# Notebook: a nanobody against the nitrite reductase small subunit NirD

The target is NirD, the small subunit of a bacterial nitrite reductase, an enzyme that reduces nitrite to ammonium. The binder is a nanobody, a single antibody domain that reaches its target mainly through three loops, CDR1 to CDR3. All structures and all changes in binding described here were computed with a prediction model; none was measured at the bench.

Target sequence: MNAVVSESNDWLEIGKIEDIPKLGSRVVKRAEGDIAIFRNSDNEVFALLNRCPHKGGPLSEGIVYGKTVTCPMHNWCLGLNNGEAVAPDEGCTPTYPIKIEGEKVFLSLQQQNDCEAETE

Starting nanobody: EVQLVESGGGLVQAGGSLRLFCAASGFTVSDYYMAWLRQAPGKRREWVALILIDGRTFYADSVKDRFTISRDNAKNTVSLQMNSLKPEDTAIYFCARLSQTERPLWGQGTQVTVSS

Computed backbone of the complex, before any changes:
Amino acid sequence: MNAVVSESNDWLEIGKIEDIPKLGSRVVKRAEGDIAIFRNSDNEVFALLNRCPHKGGPLSEGIVYGKTVTCPMHNWCLGLNNGEAVAPDEGCTPTYPIKIEGEKVFLSLQQQNDCEAETE
Amino acid sequence: EVQLVESGGGLVQAGGSLRLFCAASGFTVSDYYMAWLRQAPGKRREWVALILIDGRTFYADSVKDRFTISRDNAKNTVSLQMNSLKPEDTAIYFCARLSQTERPLWGQGTQVTVSS
Repeated sequence: MNAVVSESNDWLEIGKIEDIPKLGSRVVKRAEGDIAIFRNSDNEVFALLNRCPHKGGPLSEGIVYGKTVTCPMHNWCLGLNNGEAVAPDEGCTPTYPIKIEGEKVFLSLQQQNDCEAETE
Repeated sequence: EVQLVESGGGLVQAGGSLRLFCAASGFTVSDYYMAWLRQAPGKRREWVALILIDGRTFYADSVKDRFTISRDNAKNTVSLQMNSLKPEDTAIYFCARLSQTERPLWGQGTQVTVSS
């Protein structure tokens, strides 16, 4: 996966898994767009651009369960693993790689899925 | 038709208890993630309690050890026992069916008001 790419493959240490609320998220602030880091009931961790594809609300305010986040205001569900809206809704948001080493959480800014993010 | 109906809300004095009920029709509650959420005036809707398909339960920190979610599969209901109530628990409480393959289903909500 990381062949021929040098500094762009750097993993950013963003904290510990315990810093992420279970069934919730924390936000990594960026000028290029915030990234929400989700933790589910089984301590799986996912990273997505913090923007709902429907009307742009922050995904970090969503309800996390299994591999899904749901916006309680607009009834959108997205897969945390692929960033895709659950049918019948359409749309996606960028996802980013996460690596866990011990208790440490690492984020890559190399987008994982094929979603074309809308900047707003 | 697929539906959730909440009941059991009301006015209660701080320190008191209240039990909310969520009656489900058109689906089996044990096949889904079931949740209680709440919305205080001027605030965003927040989750309160979640029961997984396998029966494990999870709570928001603000209600942990005071609230208990449970389900009654024979009656096809989910309930929320709320003890040691505080004025900050005042909100409309919603039952939710959550799925990884379908849109969420929400009830209309039931008002809980905790007086100091």

Residues are numbered sequentially along each chain, so nanobody positions may differ from standard antibody numbering.

The site on NirD mixes greasy, polar and charged surface. Its strands offer Leu23, Ile63, Tyr65, Thr70 and Cys77. Loops around them supply Lys22, Ser41, Asp42, Lys67, Asn75, Pro88 and Asp89, and Glu61 sits on a helix.

In the starting model, the nanobody's Tyr33 (CDR1) and Leu98 (CDR3) lay against target Tyr65, and Leu98 also reached Ile63. The backbone of Ser99 hydrogen-bonded to Tyr65, while the Gln100 side chain bonded to the backbone of Lys67. Further along CDR3, Arg103 formed a salt bridge with Asp89 and Pro104 nestled among Thr70, Asn75 and Cys77. CDR2 contributed Leu50 against Leu23, Arg56 paired with Asp42, and Phe58 over Lys22, Leu23 and Ser41. From the framework, Trp47 covered Leu23 and Arg44 formed a salt bridge with Glu61.

## Trial 1: Y33N/L98I

This double mutation changed CDR1 and CDR3 together. In the parent sequence, here the starting nanobody, Tyr33 rested on target Tyr65, and Leu98 sat against both Tyr65 and Ile63.

The pair is predicted to be strongly harmful, and the parent was kept. The model no longer settled on a placement for the nanobody, so no new contacts could be read. Asparagine is smaller and more polar than tyrosine and has no aromatic ring to set against Tyr65, which may have contributed. The share owed to L98I cannot be separated.

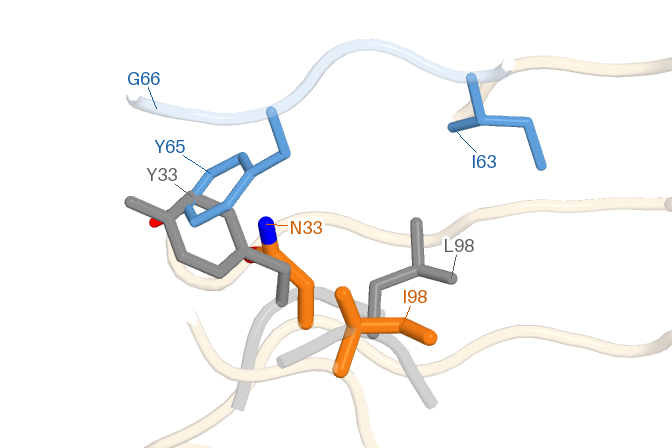
Close-up of Y33N and L98I, with the old side chains in gray, the new ones in orange and target residues Ile63, Tyr65 and Gly66 in blue. Only one of the repeated predictions is pictured each time, with dashes for its possible hydrogen bonds; the discussion ignores those that don't recur across predictions.

## Trial 2: P104Y

Pro104, near the end of CDR3, touched target residues Thr70, Asn75 and Cys77. The mutation put a large aromatic side chain with a hydroxyl group in place of this compact one.

Predicted affinity decreased, and the parent sequence stayed as it was. Tyr104 kept Thr70 and Asn75 and added side-chain hydrogen bonds to the backbone of Cys71 and His74, plus a backbone-to-backbone bond with Asn75. It lost Cys77, however, and framework contacts faded elsewhere: Leu37 with Ile63, Arg44's packing against Glu61, and Arg45 with Pro72. The greater bulk of tyrosine may have disturbed the wider fit, at a cost the new hydrogen bonds did not repay.

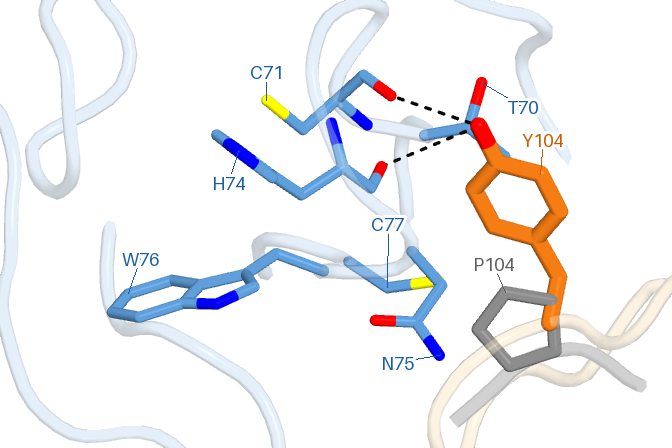
Close-up of P104Y with target residues Thr70, Cys71, His74, Asn75, Trp76 and Cys77.

## Trial 3: L50N/L98I

Leu50 in CDR2 covered target Leu23, a greasy partner for a greasy side chain. Leu98 in CDR3 again lay against Ile63 and Tyr65. Both were changed at once.

The model predicted a large loss of affinity, and the parent was retained. No dependable placement emerged, leaving the new side chains without readable contacts. Asparagine is a poor chemical match for Leu23 because it is polar, so L50N is a plausible contributor, but this pair does not show which mutation mattered more.

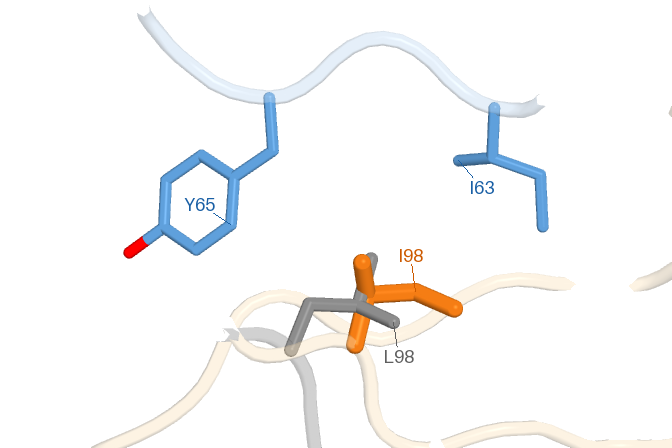
Close-up of L98I with target residues Ile63 and Tyr65.

## Trial 4: S99R/E102D

Ser99 held target Tyr65 through a backbone hydrogen bond. Glu102, also in CDR3, came only marginally near Cys77 and Val86. The first mutation introduced a long, positively charged side chain; the second shortened an acidic one while keeping its charge.

The combination is predicted to be harmful, so the parent sequence did not change. Arg99 had only a fleeting contact with Tyr65, and the backbone hydrogen bond was gone. Asp102 remained at the margin, near Tyr65, Cys77 and Val86. Gln100 gained contact with Gly66, but Arg45 and Trp106 both lost Pro72. The size of arginine may have unsettled the tight stretch beside Tyr65, although the two mutations were never tested apart.

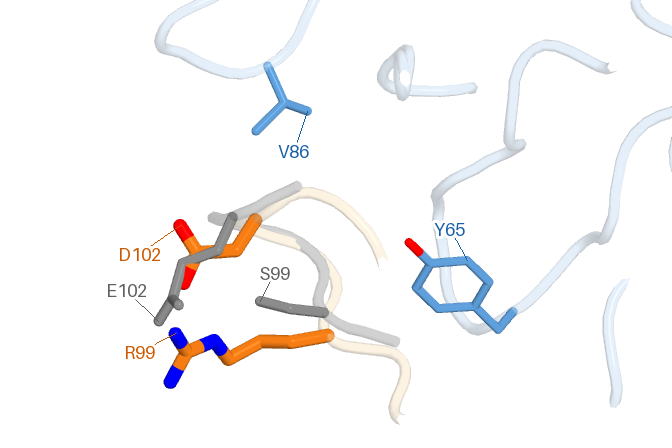
Close-up of S99R and E102D with target residues Tyr65 and Val86.

## Trial 5: Y33W

Tyr33 was changed alone, to the larger aromatic tryptophan. Until then it had rested on target Tyr65.

Predicted affinity fell, and the parent was kept. Locally, the new contacts looked good: Trp33 covered Tyr65 and Gly66, and the Gln100 side chain gained a hydrogen bond to the backbone of Tyr65. Arg45 and Trp106, in the framework, lost their contacts with Pro72. Tryptophan's extra size may have shifted the nanobody slightly, trading one side of the interface against the other.

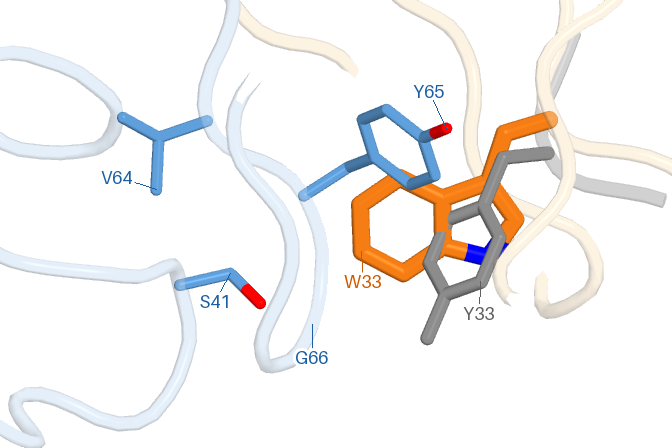
Close-up of Y33W with target residues Ser41, Val64, Tyr65 and Gly66.

## Trial 6: R103F

In CDR3, Arg103 lay along target Pro88 and formed a salt bridge with Asp89. Phenylalanine could still offer a greasy surface to the proline, but it has no charge.

The mutation is predicted to be severely harmful; the parent sequence stood. The binding arrangement was no longer predicted with any certainty, so the fate of Phe103 is unknown. The likely reason is the loss of a positive charge opposite Asp89, which phenylalanine cannot replace with any polar group.

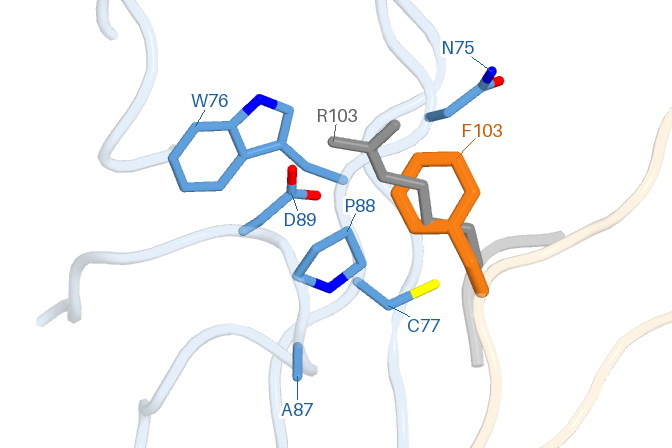
Close-up of R103F with target residues Asn75, Trp76, Cys77, Ala87, Pro88 and Asp89.

## Trial 7: Y33M/P104Q

Two contact positions changed together. Tyr33 met target Tyr65, and Pro104 touched Thr70, Asn75 and Cys77. Methionine is greasy and flexible but not aromatic; glutamine is longer and more polar than proline.

A large drop in affinity was predicted, and the parent was left unchanged. The modelled interface dissolved into uncertainty, with no contacts to report for either new residue. Loss of the aromatic ring facing Tyr65 is a reasonable suspect, but P104Q may have contributed as much.

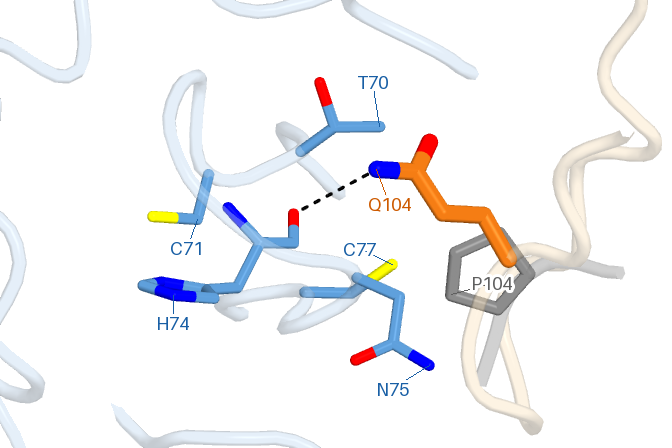
Close-up of P104Q with target residues Thr70, Cys71, His74, Asn75 and Cys77.

## Trial 8: Y33T

This trial returned to Tyr33 and its contact with target Tyr65, replacing it alone with threonine. Threonine keeps a hydroxyl group but loses the ring and much of the size.

The change is predicted to be very harmful, and the parent sequence was retained. The model could not place the complex reliably. Because nothing else was altered, the loss belongs to this position: a small side chain probably leaves too little surface against Tyr65, and a hydroxyl group alone does not make up for it.

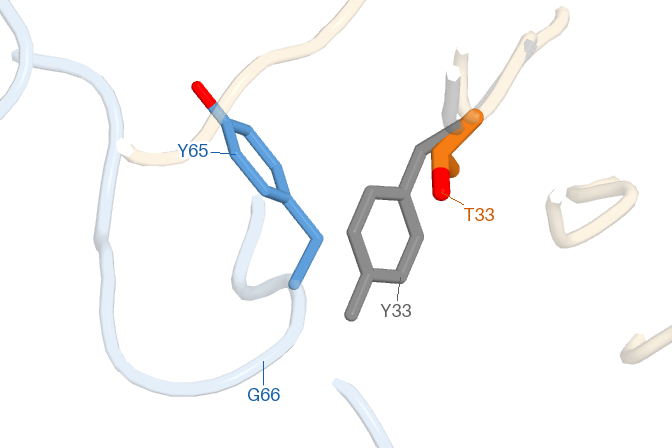
Close-up of Y33T with target residues Tyr65 and Gly66.

## Trial 9: R56G/R103Y

Both mutations removed an arginine that formed a salt bridge with the target. Arg56 in CDR2 paired with Asp42, while Arg103 in CDR3 paired with Asp89 and also lay on Pro88.

Predicted affinity decreased sharply, so the parent remained in place. Neither Gly56 nor Tyr103 had a trustworthy position in the model. Losing two positive charges opposite two acidic target residues offers a simple explanation, though the trial cannot divide the damage between them.

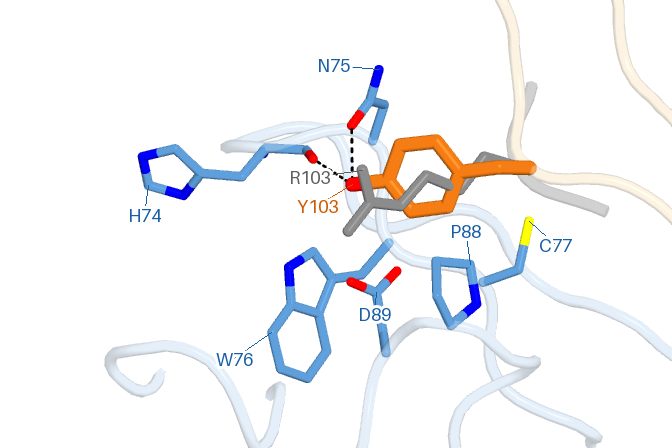
Close-up of R103Y with target residues His74, Asn75, Trp76, Cys77, Pro88 and Asp89.

## Trial 10: I53P

Ile53 lies in CDR2 but had no steady contact with NirD. The mutation replaced it with proline, a residue that restricts the backbone.

It is predicted to be helpful, and the nanobody carrying I53P became the new parent sequence. Pro53 made no steady target contact either. The one gain noted was at a distance, where Tyr33 now also touched Gly66. That is thin evidence, and the contacts do not really explain the improvement.

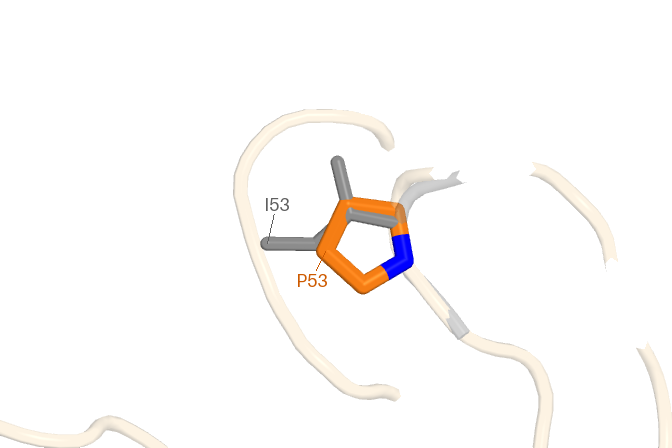
Close-up of I53P, with no target residue close enough to be drawn.

## Trial 11: L52I/L98H

Leu52 in CDR2 only grazed target Ser41. Leu98, in the updated parent, lay against Tyr65. The first mutation swapped one greasy side chain for another of similar size; the second brought in a polar aromatic ring.

The pair is predicted to be strongly harmful, and the parent carrying I53P was kept. Ile52 still only grazed Ser41. His98 gained a hydrogen bond to Tyr65 and touched both Tyr65 and Thr70, yet the backbone hydrogen bond from Ser99 to Tyr65 disappeared. The more polar histidine may have disrupted its neighbor's arrangement, but the effect was measured only for the pair in the model.

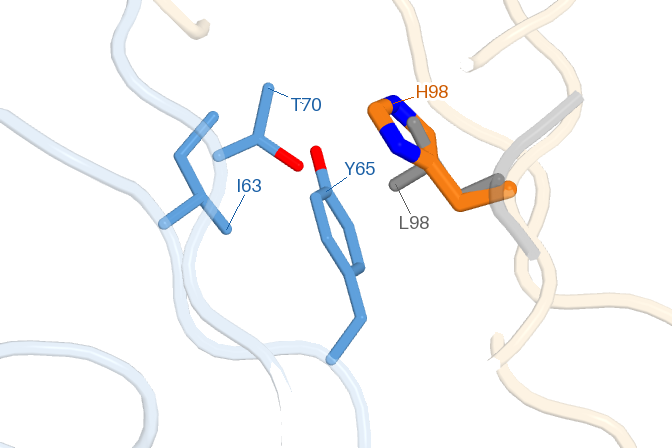
Close-up of L98H with target residues Ile63, Tyr65 and Thr70.

## Trial 12: L98I/R103M

Leu98 rested on target Tyr65, and Arg103 covered Pro88 while holding Asp89 through a salt bridge. Isoleucine stays greasy with a different branching; methionine has length but no charge.

Predicted affinity dropped heavily, and the parent stayed the same. Once more the model offered no dependable arrangement. The missing charge opposite Asp89 probably contributed, while the part played by L98I remains open.

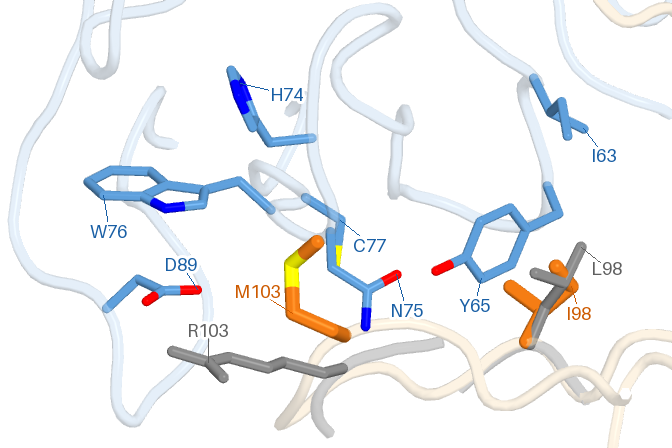
Close-up of R103M and L98I, laid onto the earlier design's pose, with target residues Ile63, Tyr65, His74, Asn75, Trp76, Cys77 and Asp89.

## Trial 13: L52D/T57I

Both positions are in CDR2, at the edge of the interface. Leu52 had a marginal contact with target Ser41, and Thr57 had none that was steady. One mutation introduced a negative charge, the other a greasy side chain.

Together they are predicted to be helpful, and both were carried into the parent sequence alongside I53P. Neither Asp52 nor Ile57 formed a steady contact with NirD. The contacts therefore give no reason for the gain, nor do they show which mutation supplied it.

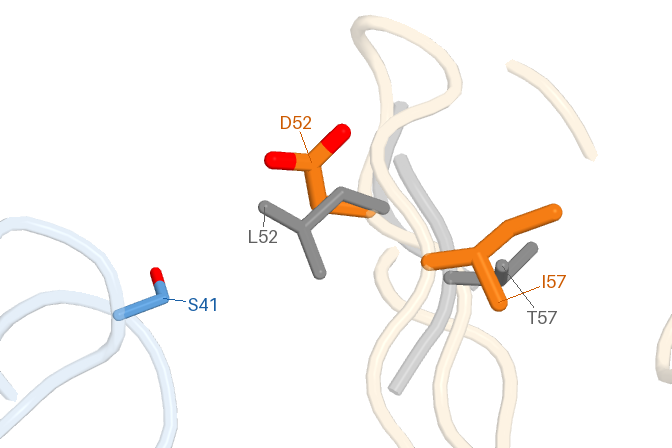
Close-up of L52D and T57I with target residue Ser41.

## Trial 14: S30I/Q100E

Ser30 in CDR1 had no steady target contact. Gln100 in CDR3 lay against Tyr65 and Gly66, and its side chain hydrogen-bonded to the backbone of Lys67. Glutamate is close to glutamine in size but carries a negative charge.

Predicted affinity increased, and both mutations joined the parent. Ile30 still made no steady contact, while Glu100 kept every contact that Gln100 had made. A negative charge near the positively charged Lys67 may be favorable, but no salt bridge was seen, and S30I was not tested separately.

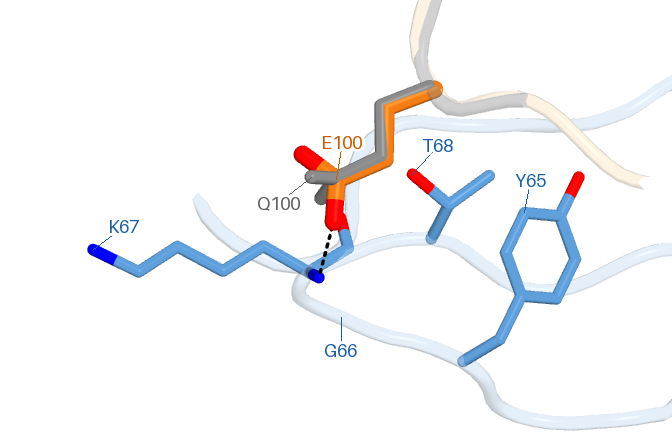
Close-up of Q100E with target residues Tyr65, Gly66, Lys67 and Thr68.

## Trial 15: E100N/R103L

Glu100, newly in the parent, touched Tyr65 and Gly66 and hydrogen-bonded to the Lys67 backbone. Arg103 still lay on Pro88 and paired with Asp89. The two mutations removed a negative and a positive charge.

The result is predicted to be strongly harmful, and the parent sequence was kept. Asn100 retained the Lys67 backbone bond and gained one to Thr68, but no longer lay against Tyr65 and Gly66. Leu103 found greasy contacts with Val86 and Pro88 and lost the salt bridge. Leucine cannot answer the charge of Asp89, which may account for part of the loss; the shorter Asn100 may account for some as well.

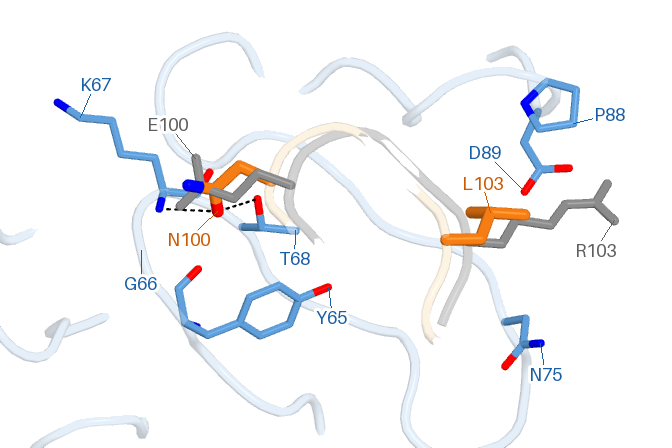
Close-up of E100N and R103L with target residues Tyr65, Gly66, Lys67, Thr68, Asn75, Pro88 and Asp89.

## Trial 16: R103Y

Here Arg103, with its Pro88 contact and Asp89 salt bridge, was changed alone. Tyrosine is uncharged, but it has a ring for the proline and a hydroxyl group.

This mutation is predicted to be harmful, and the parent was not replaced. Tyr103 touched Asn75, Pro88 and Asp89 and formed a hydrogen bond with Asp89. Even so, a neutral hydrogen bond is probably a weaker answer to an acidic residue than a full positive charge.

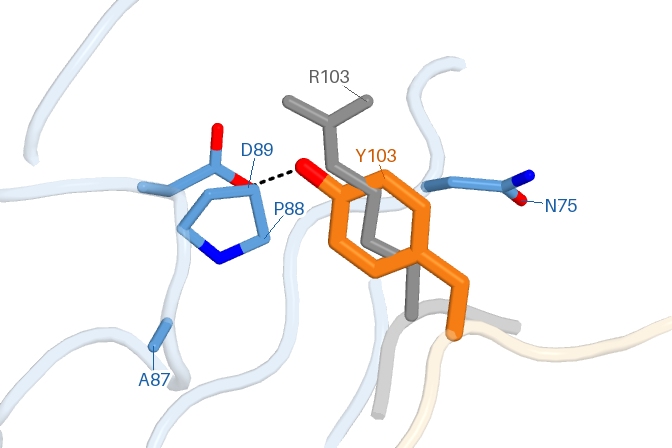
Close-up of R103Y with target residues Asn75, Ala87, Pro88 and Asp89.

## The final design

The best design was the parent sequence left after trial 14, carrying S30I, L52D, I53P, T57I and Q100E. Its predicted affinity is much higher than that of the starting nanobody, and its interface is modelled with confidence.

Final nanobody: EVQLVESGGGLVQAGGSLRLFCAASGFTVIDYYMAWLRQAPGKRREWVALIDPDGRIFYADSVKDRFTISRDNAKNTVSLQMNSLKPEDTAIYFCARLSETERPLWGQGTQVTVSS

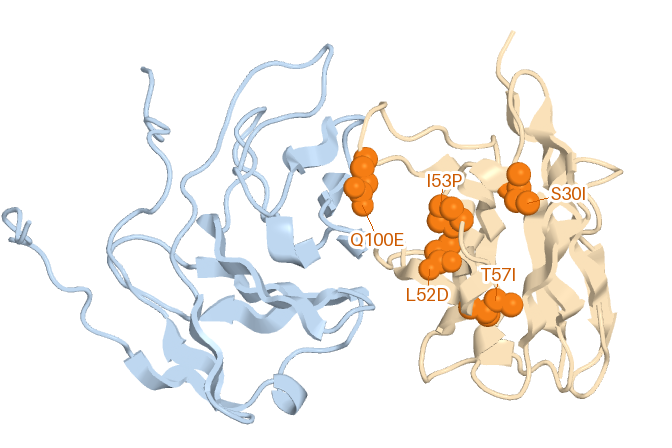
The whole final complex, with NirD in pale blue, the nanobody in pale orange and the side chains that differ from the start shown as orange spheres.

## What this target wants from a binder

The predictions favor an aromatic residue of tyrosine's size at position 33, facing target Tyr65. Threonine alone was strongly unfavorable there, and the larger tryptophan also lost ground despite good local contacts. Asparagine and methionine failed only in company, so their own effects are less certain.

Position 103 favors arginine, which can lie on Pro88 and pair with Asp89. Phenylalanine and tyrosine were each unfavorable alone, with tyrosine, which kept a hydrogen bond, costing less. Leucine and methionine fared badly in pairs. A greasy or merely polar substitute is best avoided here.

Position 104 favors compact proline over tyrosine; glutamine was tried only in a pair. Leucine at 98 is the safer choice beside Tyr65, since every pair containing isoleucine or histidine there did badly, though neither was isolated. Ser99 is worth keeping for its backbone hydrogen bond to Tyr65, with similar doubt. At position 100, glutamate is favored, with its reach to the Lys67 backbone, but its gain came together with S30I.

Other contacts suggest keeping a positive charge at 56 for Asp42 and at 44 for Glu61, and greasy aromatic residues at 47 and 58 around Leu23. These rest on the modelled contacts more than on tests: only position 56 was changed, and only in a pair.

Finally, residues that do not touch the target can still matter. I53P was favorable alone and L52D/T57I as a pair, with no direct contact to explain either. The predictions thus favor preserving the charged and aromatic anchors while exploring the edge of CDR2.